Student: The target is a bacterial MerR-like DNA binding protein, or possibly one domain of it: MLSYEDCIGMCELTPEEIEAVAEHEHVPEIVAAELGNYLLNCEDGVLRIRRILLDDIHAAEAAGDRARCLHLKLVLKHFMDNHPDRRAD

The starting design is an 89-residue minibinder: SKEELAEKIEKIIDKLEEIVRSGNPPTKEQKEAADETLELGEKAQDFLGDDAKAILSAIKKRKFSGNPSSFFIFYILVFLKRLLKYLKQ

This is the structural model for those sequences.
């Protein structure tokens, strides 16, 4: 059986990226890590994760949470730097 | 038997992965797969631990949601692959 620590250590997403996916999906972080890892191995998965992060940023903007918005923008930048999408611009 | 159940699960996984590769699947097929997955999950959840139960909860929430996630099919696939791994060990 995989523990929380095992799943986080095996996931190509950072803890901050996993947290953002979990927030968007309203699921525990262990589930978000598994979803994210599966998506990274899918043809359109990087675009889907990018969309999640953009949706989280837009939600933070709508809520007026400037600190969260800035945090998520840095998370998005890091994600794009480490997972370039060669299939889309 | 375990072998019959594993074979059934393999067929469901193959069908869902073909749908994913071909584009957005019809909602009816996703709901049917979710129903089958939830049925299997209720019978197997004591064997699979808390992580699998969290994935089942995510599937159940989305099946009854008025705003279903585009990731619904991926939650089903993640769960079925975990169950298949368990049955084959």
């Amino acid at each position: 059986m995989l523990s929380y620590e095992d799943c986080i250590g095996m996931c190509e997403l950072t803890p901050e990226e996993i947290e953002a996916v979990a927030e968007h999906e309203h699921v525990p972080e262990i589930v978000a890590a598994e979803l994210g890892n599966y998506l990274l191995n899918c043809e359109d998965g990087v675009l889907r994760i990018r969309r999640i992060l953009l949706d989280d940023i837009h939600a933070a903007e709508a809520a007026g949470d400037r600190a969260r918005c800035l945090h998520l923008k840095l998370v998005l930048k890091h994600f794009m730097d480490n997972h370039p999408d060669r299939r889309a611009d | 038997s375990k072998e019959e159940l594993a074979e059934k699960i393999e067929k469901i996984i193959d069908k869902l992965e073909e749908i994913v590769r071909s584009g957005n699947p019809p909602t009816k097929e996703q709901k049917e797969a979710a129903d089958e997955t939830l049925e299997l999950g209720e019978k197997a959840q004591d064997f699979l631990g808390d992580d699998a139960k969290a994935i089942l909860s995510a599937i159940k929430k989305r099946k009854f949601s008025g705003n279903p996630s585009s990731f619904f099919i991926f939650y089903i696939l993640v769960f079925l692959k975990r169950l298949l791994k368990y049955l084959k060990q």

How does it sit on the target?

Tutor: Nothing here is tested in the lab: structures and binding effects alike are predictions. The binder's helix 4 lays F71, F74, Y75, L77, V78 and K81 across a largely hydrophobic target patch that includes V31, L35, Y38, L39 and I52. From helix 3, D51 and I55 rest on the target's I30 and V31. The binder's R62 and R82 form salt bridges with the target's E25 and E34, respectively.

Student: We begin with S69W. The binder's S69 sits in a loop and only grazes the target's E25. Is the variant predicted to retain less affinity than the starting design?

Tutor: Yes, it retains less. No reliable bound arrangement emerges, so its contacts are unknown. Tryptophan may be too bulky for this loop beside E25. The starting design remains the current lead.

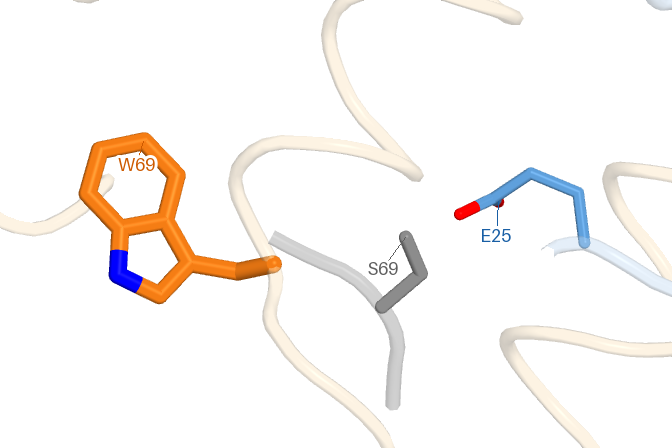
S69W laid onto the earlier design's pose near E25, with the old side chain gray, the new one orange and target residues blue. Throughout, dashed lines are the polar contacts of just the one model drawn; the discussion ignores those that don't recur across predictions.

Student: A58W changes a helix 3 alanine that brushes the target's V27. What is the computed verdict: tighter, looser or the same?

Tutor: Looser, and again the binder's placement is uncertain. Perhaps the light contact reflects a narrow gap that a large ring cannot enter. A58 stays.

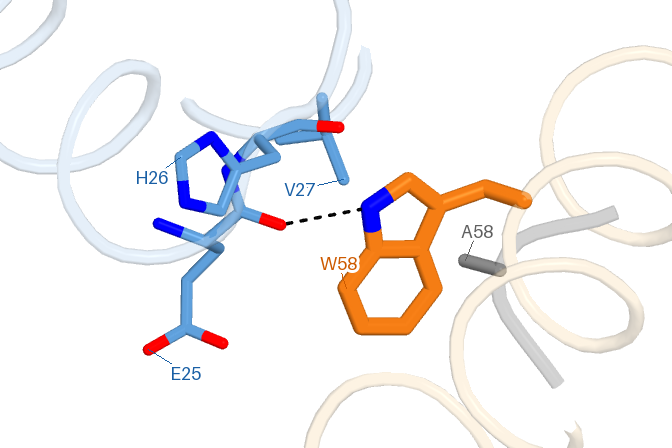
A58W beside the target's E25, H26 and V27.

Student: Also in helix 3, A54 lightly touches the target's P28 and V31. Is A54V predicted to be harmful or helpful?

Tutor: Harmful, apparently, so it is dropped. With no trustworthy pose, the cause is unclear. Valine branches right next to the backbone, which may be awkward at this point in the helix.

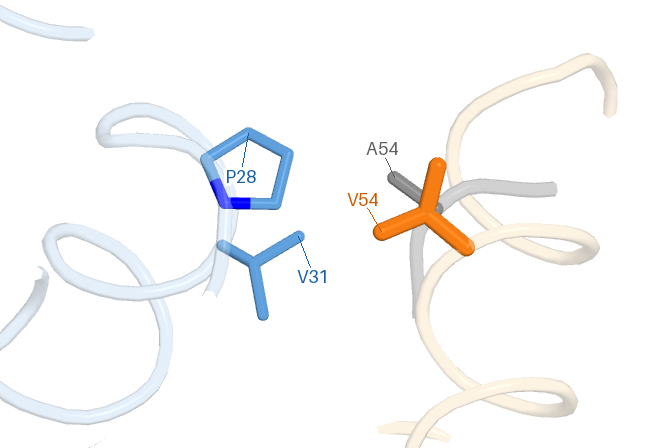
A54V beside the target's P28 and V31.

Student: Its neighbor I55 rests against the target's V31. Should I expect I55F to boost binding?

Tutor: No, expect little change. The ring keeps V31 and reaches the target's E34, while the binder's Y75 gains packing against E25. The site seems to accept either hydrophobic shape without rewarding extra size. The current lead keeps I55.

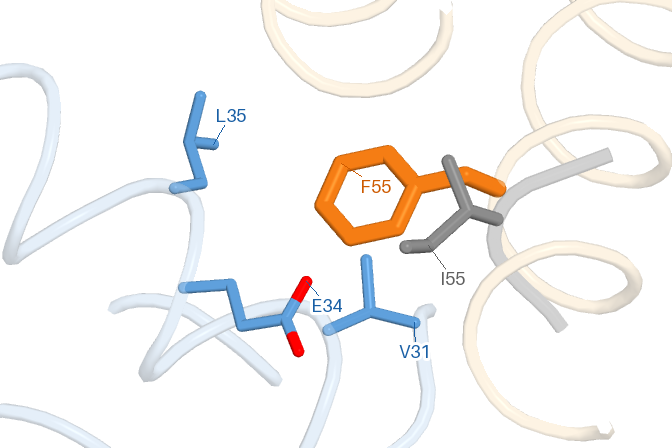
I55F with the target's V31, E34 and L35.

Student: In helix 4, Y75 hydrogen bonds to the target's E25 and lies against V27, V31 and L35. Does Y75F retain less predicted affinity?

Tutor: No, it retains about the same. The hydrogen bond goes, as does the binder's R82 packing against E34, but the ring keeps its hydrophobic partners and also presses on E25. That suggests the ring matters more than the hydroxyl. Y75 stays.

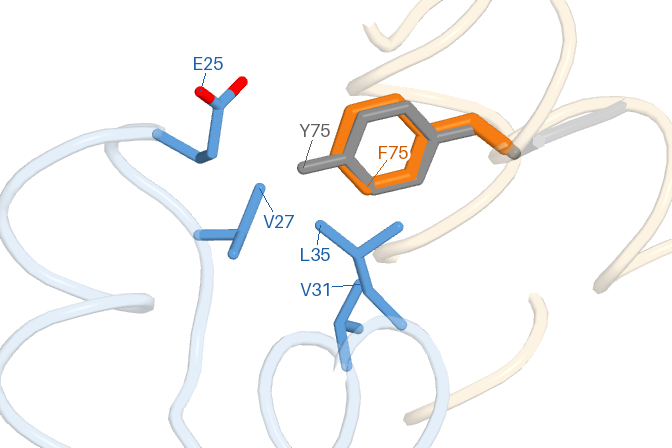
Y75F among the target's E25, V27, V31 and L35.

Student: F71, a turn earlier, nestles among the target's E25, L35, L39, R48 and I52. Is F71H modelled as tighter, looser or the same?

Tutor: About the same. Histidine keeps E25 and I52 and adds a hydrogen bond to E25, but gives up L35, L39 and R48. The binder's R82 also stops packing against E34. The polar gain may offset the lost packing, and the mutation is not kept.

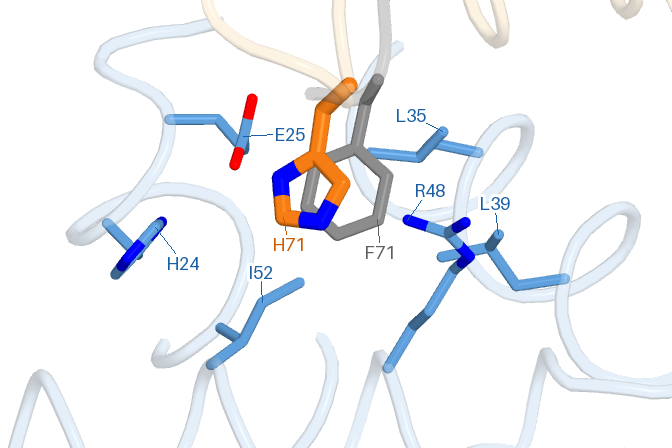
F71H with the target's E25, L35, L39, R48 and I52.

Student: Back in helix 3, D51 leans on the target's I30. Is D51S harmful or helpful in the predictions?

Tutor: Helpful, apparently, and it becomes the current lead. Serine touches I30 just as aspartate does, so the contacts don't explain the gain. Plausibly it helps to remove a negative charge near the target's acidic E34.

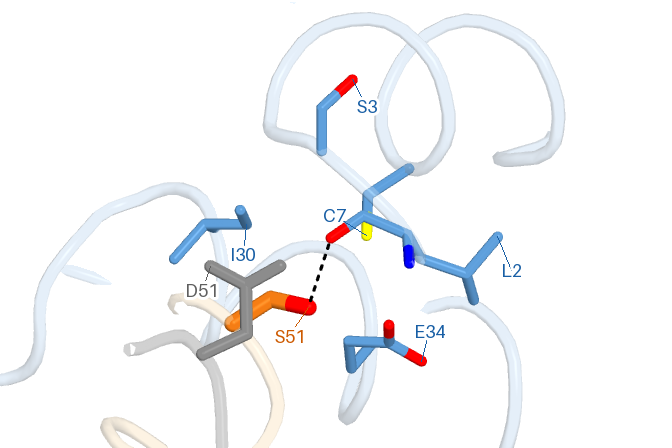
D51S near the target's I30 and E34.

Student: The current lead still has F71 among the target's E25, L35, L39, R48 and I52. Should I expect F71L to boost binding?

Tutor: Yes, a boost is predicted, and L71 is carried forward. Leucine keeps E25, L39 and I52 while losing L35 and R48. Elsewhere, the binder's E17 gains a hydrogen bond to the target's Y38, and Y75 settles against V27. Since histidine only matches phenylalanine, the pocket may prefer a side chain that is both compact and nonpolar.

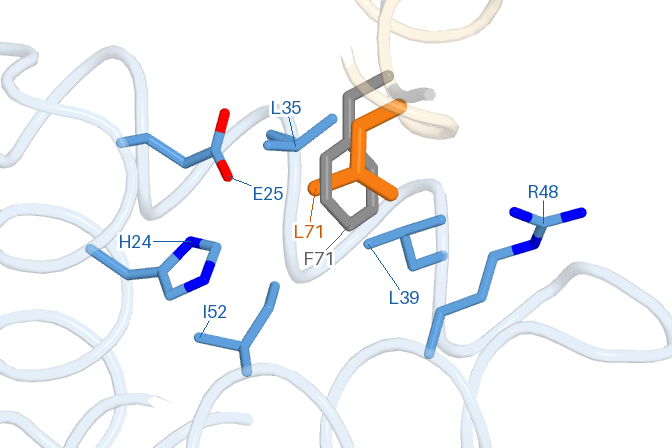
F71L with the target's E25, L35, L39, R48 and I52.

Student: R82 in helix 4 forms a salt bridge with the target's E34. Does R82H retain less computed affinity?

Tutor: No, about the same, although the shorter, mostly neutral histidine hardly reaches E34. The bridge may contribute little, as is common where water competes for the charges. R82 stays.

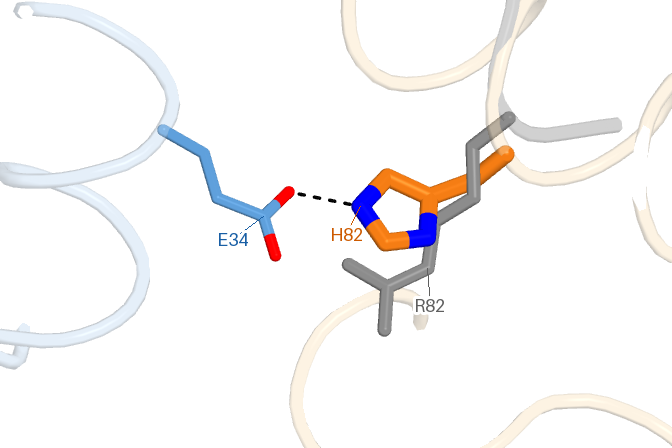
R82H beside the target's E34.

Student: F74, also in helix 4, contacts the target's Y38, L39, C42 and R48. What is the predicted verdict on F74P?

Tutor: Looser, so F74 stays. Proline keeps only Y38, and the binder also loses its E17 bond to Y38 and its Y75 contact with V27. Proline removes a broad ring and lacks the backbone hydrogen that helices use, so both packing and helix shape probably suffer.

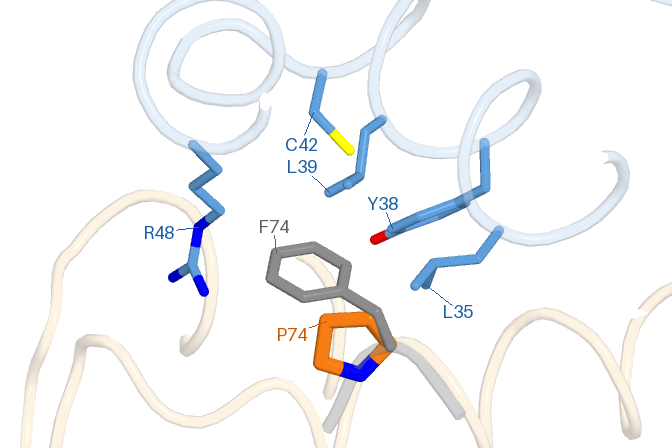
F74P with the target's L35, Y38, L39, C42 and R48.

Student: Further along that helix, L77 lies against the target's Y38. Is L77F predicted to harm or help?

Tutor: It apparently harms, and is dropped. The ring still meets Y38, and the binder's S70 gains a hydrogen bond to the target's R48, but the E17 bond to Y38 and the Y75 contact with V27 disappear. The larger side chain may nudge the binder out of its better fit.

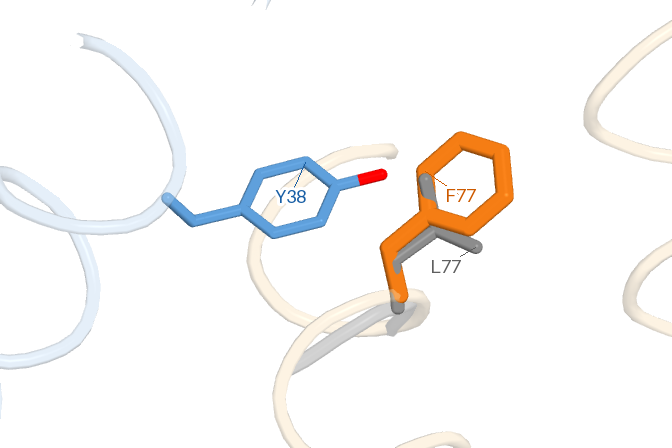
L77F against the target's Y38.

Student: Q89, at the binder's tail, has no lasting contact with the target. Should I expect a boost from Q89N?

Tutor: No, expect no real change. Asparagine finds no stable partner either, and shortening a polar side chain here probably leaves the interface alone. Q89 stays.

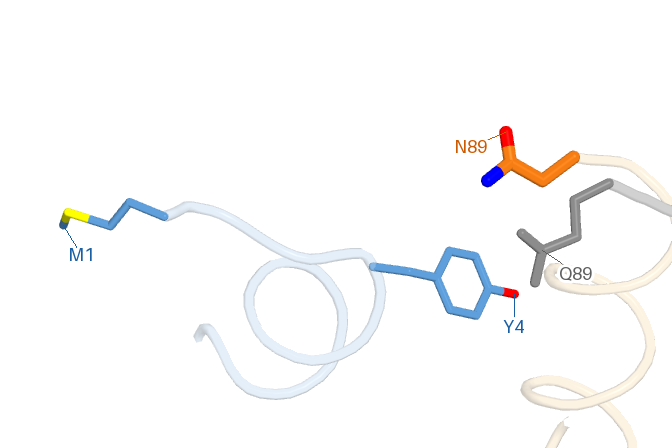
Q89N with the target's M1 and Y4.

Student: V78 in helix 4 rests on the target's Y38. Does V78I retain less predicted affinity than the current lead?

Tutor: No, it holds more and takes over as the current lead. Isoleucine keeps Y38 and reaches the target's L35. The hydrogen bond to Y38 now comes from the binder's K81 instead of E17. The extra carbon likely fills a small hydrophobic gap while preserving valine's branching.

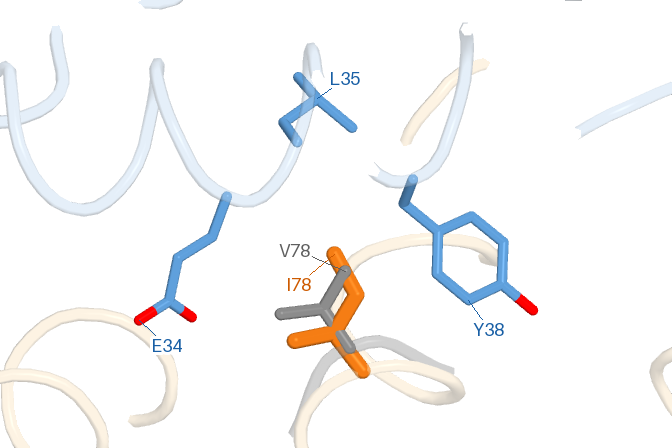
V78I with the target's E34, L35 and Y38.

Student: This round pairs A54Q and R62K, both in helix 3. A54 skims the target's P28 and V31, while R62 makes a salt bridge with E25 and a hydrogen bond to its backbone. Is the computed binding tighter, looser or the same?

Tutor: Much tighter, and both are carried forward. Lysine keeps both links to E25, and glutamine brushes P28, I30 and V31. The binder's L71 gains packing against R48, and Y75 against E25. These modest changes don't fully explain so large a gain, and neither mutation can be credited alone. Position 54 evidently can hold a longer side chain, so valine's trouble may be its shape.

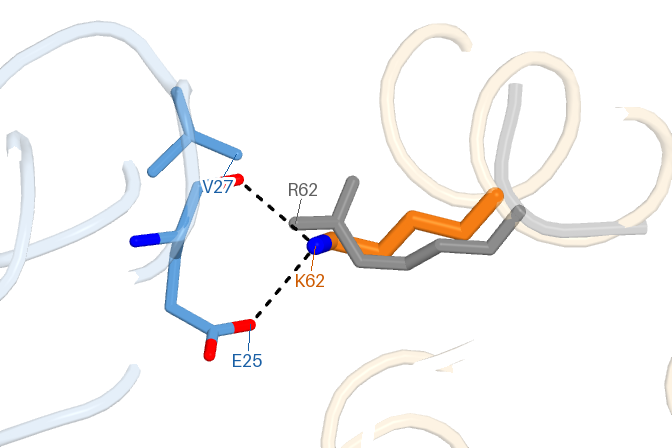
R62K beside the target's E25 and V27.

Student: Over in helix 1, V20 only just reaches the target's R48. Is V20G expected to be harmful or helpful?

Tutor: Harmful, apparently, so V20 stays. Glycine has no persistent target contact, and the binder's L77 loses its hold on Y38. Glycine tends to loosen helices, so valine may matter chiefly by supporting the fold behind the interface.

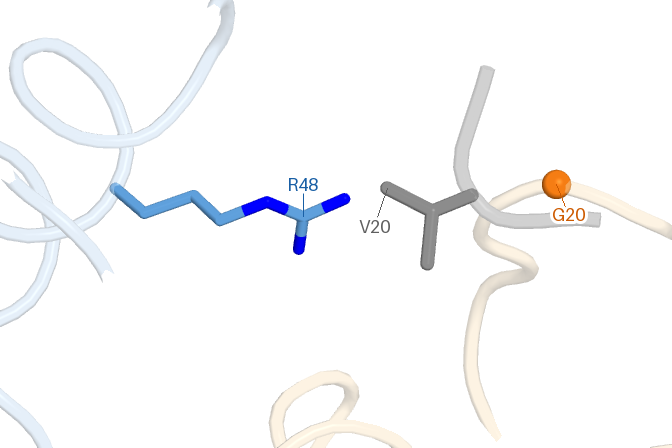
V20G near the target's R48.

Student: F74P comes up again, now in a current lead where F74 contacts the target's Y38, L39 and R48. Should I expect a boost in this setting?

Tutor: No, expect a steep decline. Proline again keeps only Y38. The binder's S51 gains contact with I30, but K81 loses its hydrogen bond to Y38. The improvements elsewhere apparently cannot cover for a missing ring and a likely strained helix. F74 stays.

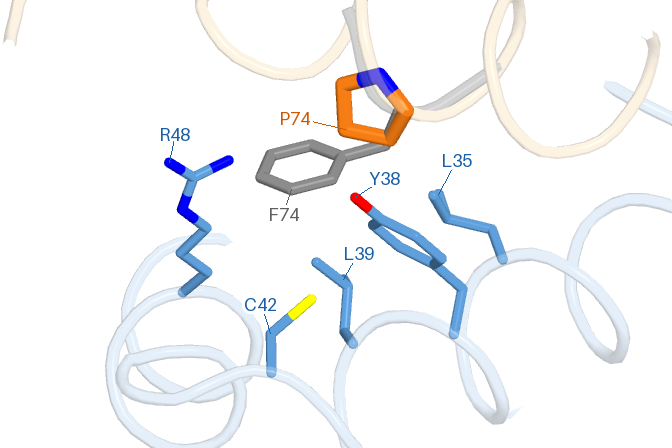
F74P in this design, with the target's L35, Y38, L39, C42 and R48.

Student: E17 in helix 1 now makes only glancing contact with the target's Y38. Does E17Y retain less modelled affinity?

Tutor: Yes, it retains less and is dropped. Tyrosine gets no firmer hold on Y38, and the binder's K81 loses its bond to that residue. Perhaps glutamate helps position the lysine, or the new ring crowds it.

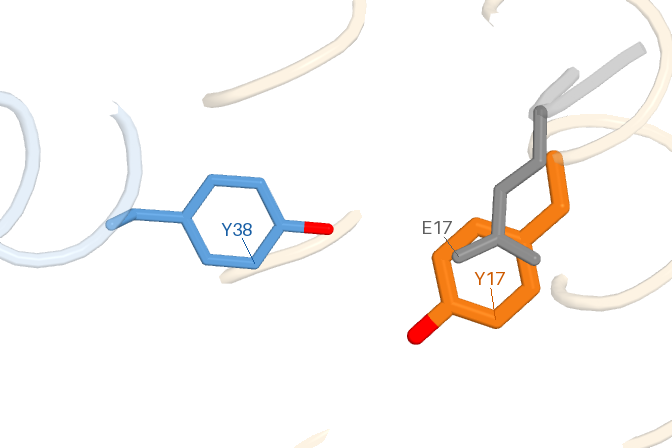
E17Y near the target's Y38.

Student: S70P and I78F come together. The loop residue S70 grazes the target's R48, and I78 sits against L35 and Y38. What is the predicted verdict?

Tutor: Much looser, and neither is kept. P70 still only grazes R48. F78 keeps Y38 but trades L35 for E34, and the binder's Y75 loses V31. The ring may be too big for the gap, or proline may distort the loop leading into helix 4; this round cannot separate them.

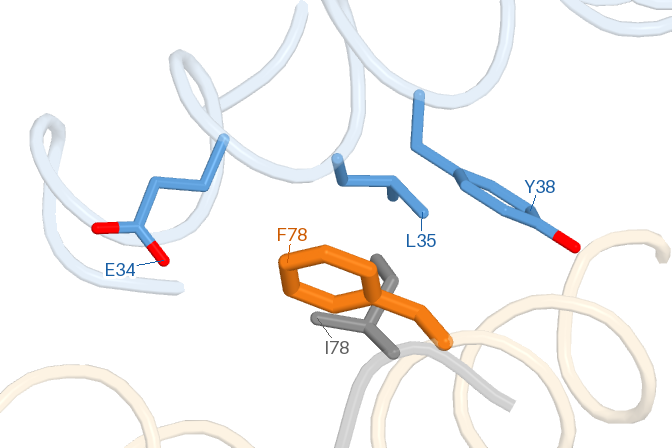
I78F with the target's E34, L35 and Y38.

Student: With I78 still against the target's L35 and Y38, is I78L predicted to be harmful or helpful?

Tutor: Harmful, apparently, so I78 stays. Leucine keeps both partners and adds E34, so lost contacts are not the explanation. It is the same size as isoleucine but branches farther out, which suggests this site is particular about shape.

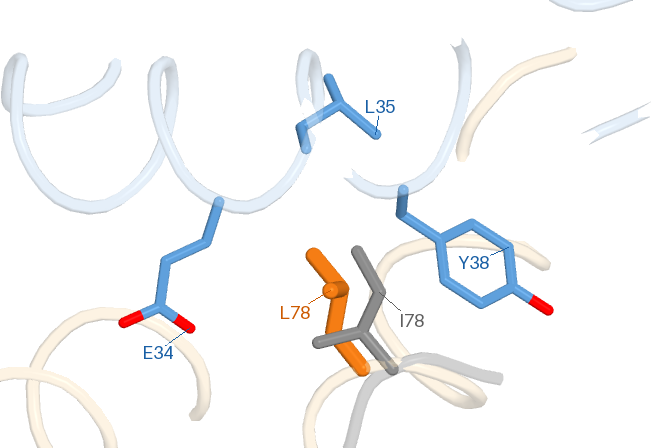
I78L with the target's E34, L35 and Y38.

Student: Which design comes out best overall?

Tutor: The one carrying D51S, A54Q, R62K, F71L and V78I. It is predicted to bind far better than the start, with a confidently modelled interface: SKEELAEKIEKIIDKLEEIVRSGNPPTKEQKEAADETLELGEKAQDFLGDSAKQILSAIKKKKFSGNPSSLFIFYILIFLKRLLKYLKQ

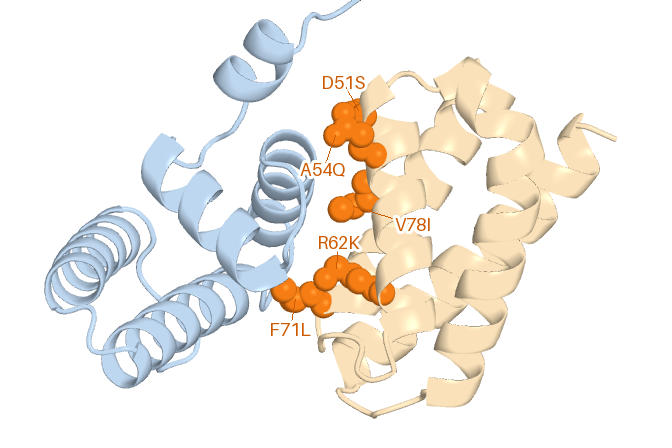
The final complex, with the target pale blue, the binder pale orange and side chains that differ from the start as orange spheres.

Student: So what does this target want from a binder?

Tutor: The predictions favor an intact helix 4 with well-fitted hydrophobic side chains. They prefer leucine at binder position 71, against the target's L39, R48 and I52, and phenylalanine at 74, across Y38, L39 and R48. Position 75 takes either tyrosine or phenylalanine over V31 and L35. Around the target's Y38, they favor leucine at 77 and isoleucine at 78, with K81 supplying a hydrogen bond.

In helix 3, they favor serine over aspartate at 51, which in the final design hydrogen bonds to the target's E34, and accept isoleucine or phenylalanine at 55. Q54 and K62 are favored as a pair, with the lysine joining the binder's S69 and Y75 in bonding to the target's E25. The salt bridge from R82 looks dispensable.

They disfavor larger aromatic side chains at 17, 58, 69 and 77, valine at 54, glycine at 20, proline at 74, leucine at 78, and P70 combined with F78. On this surface, a close fit appears to count for more than added bulk.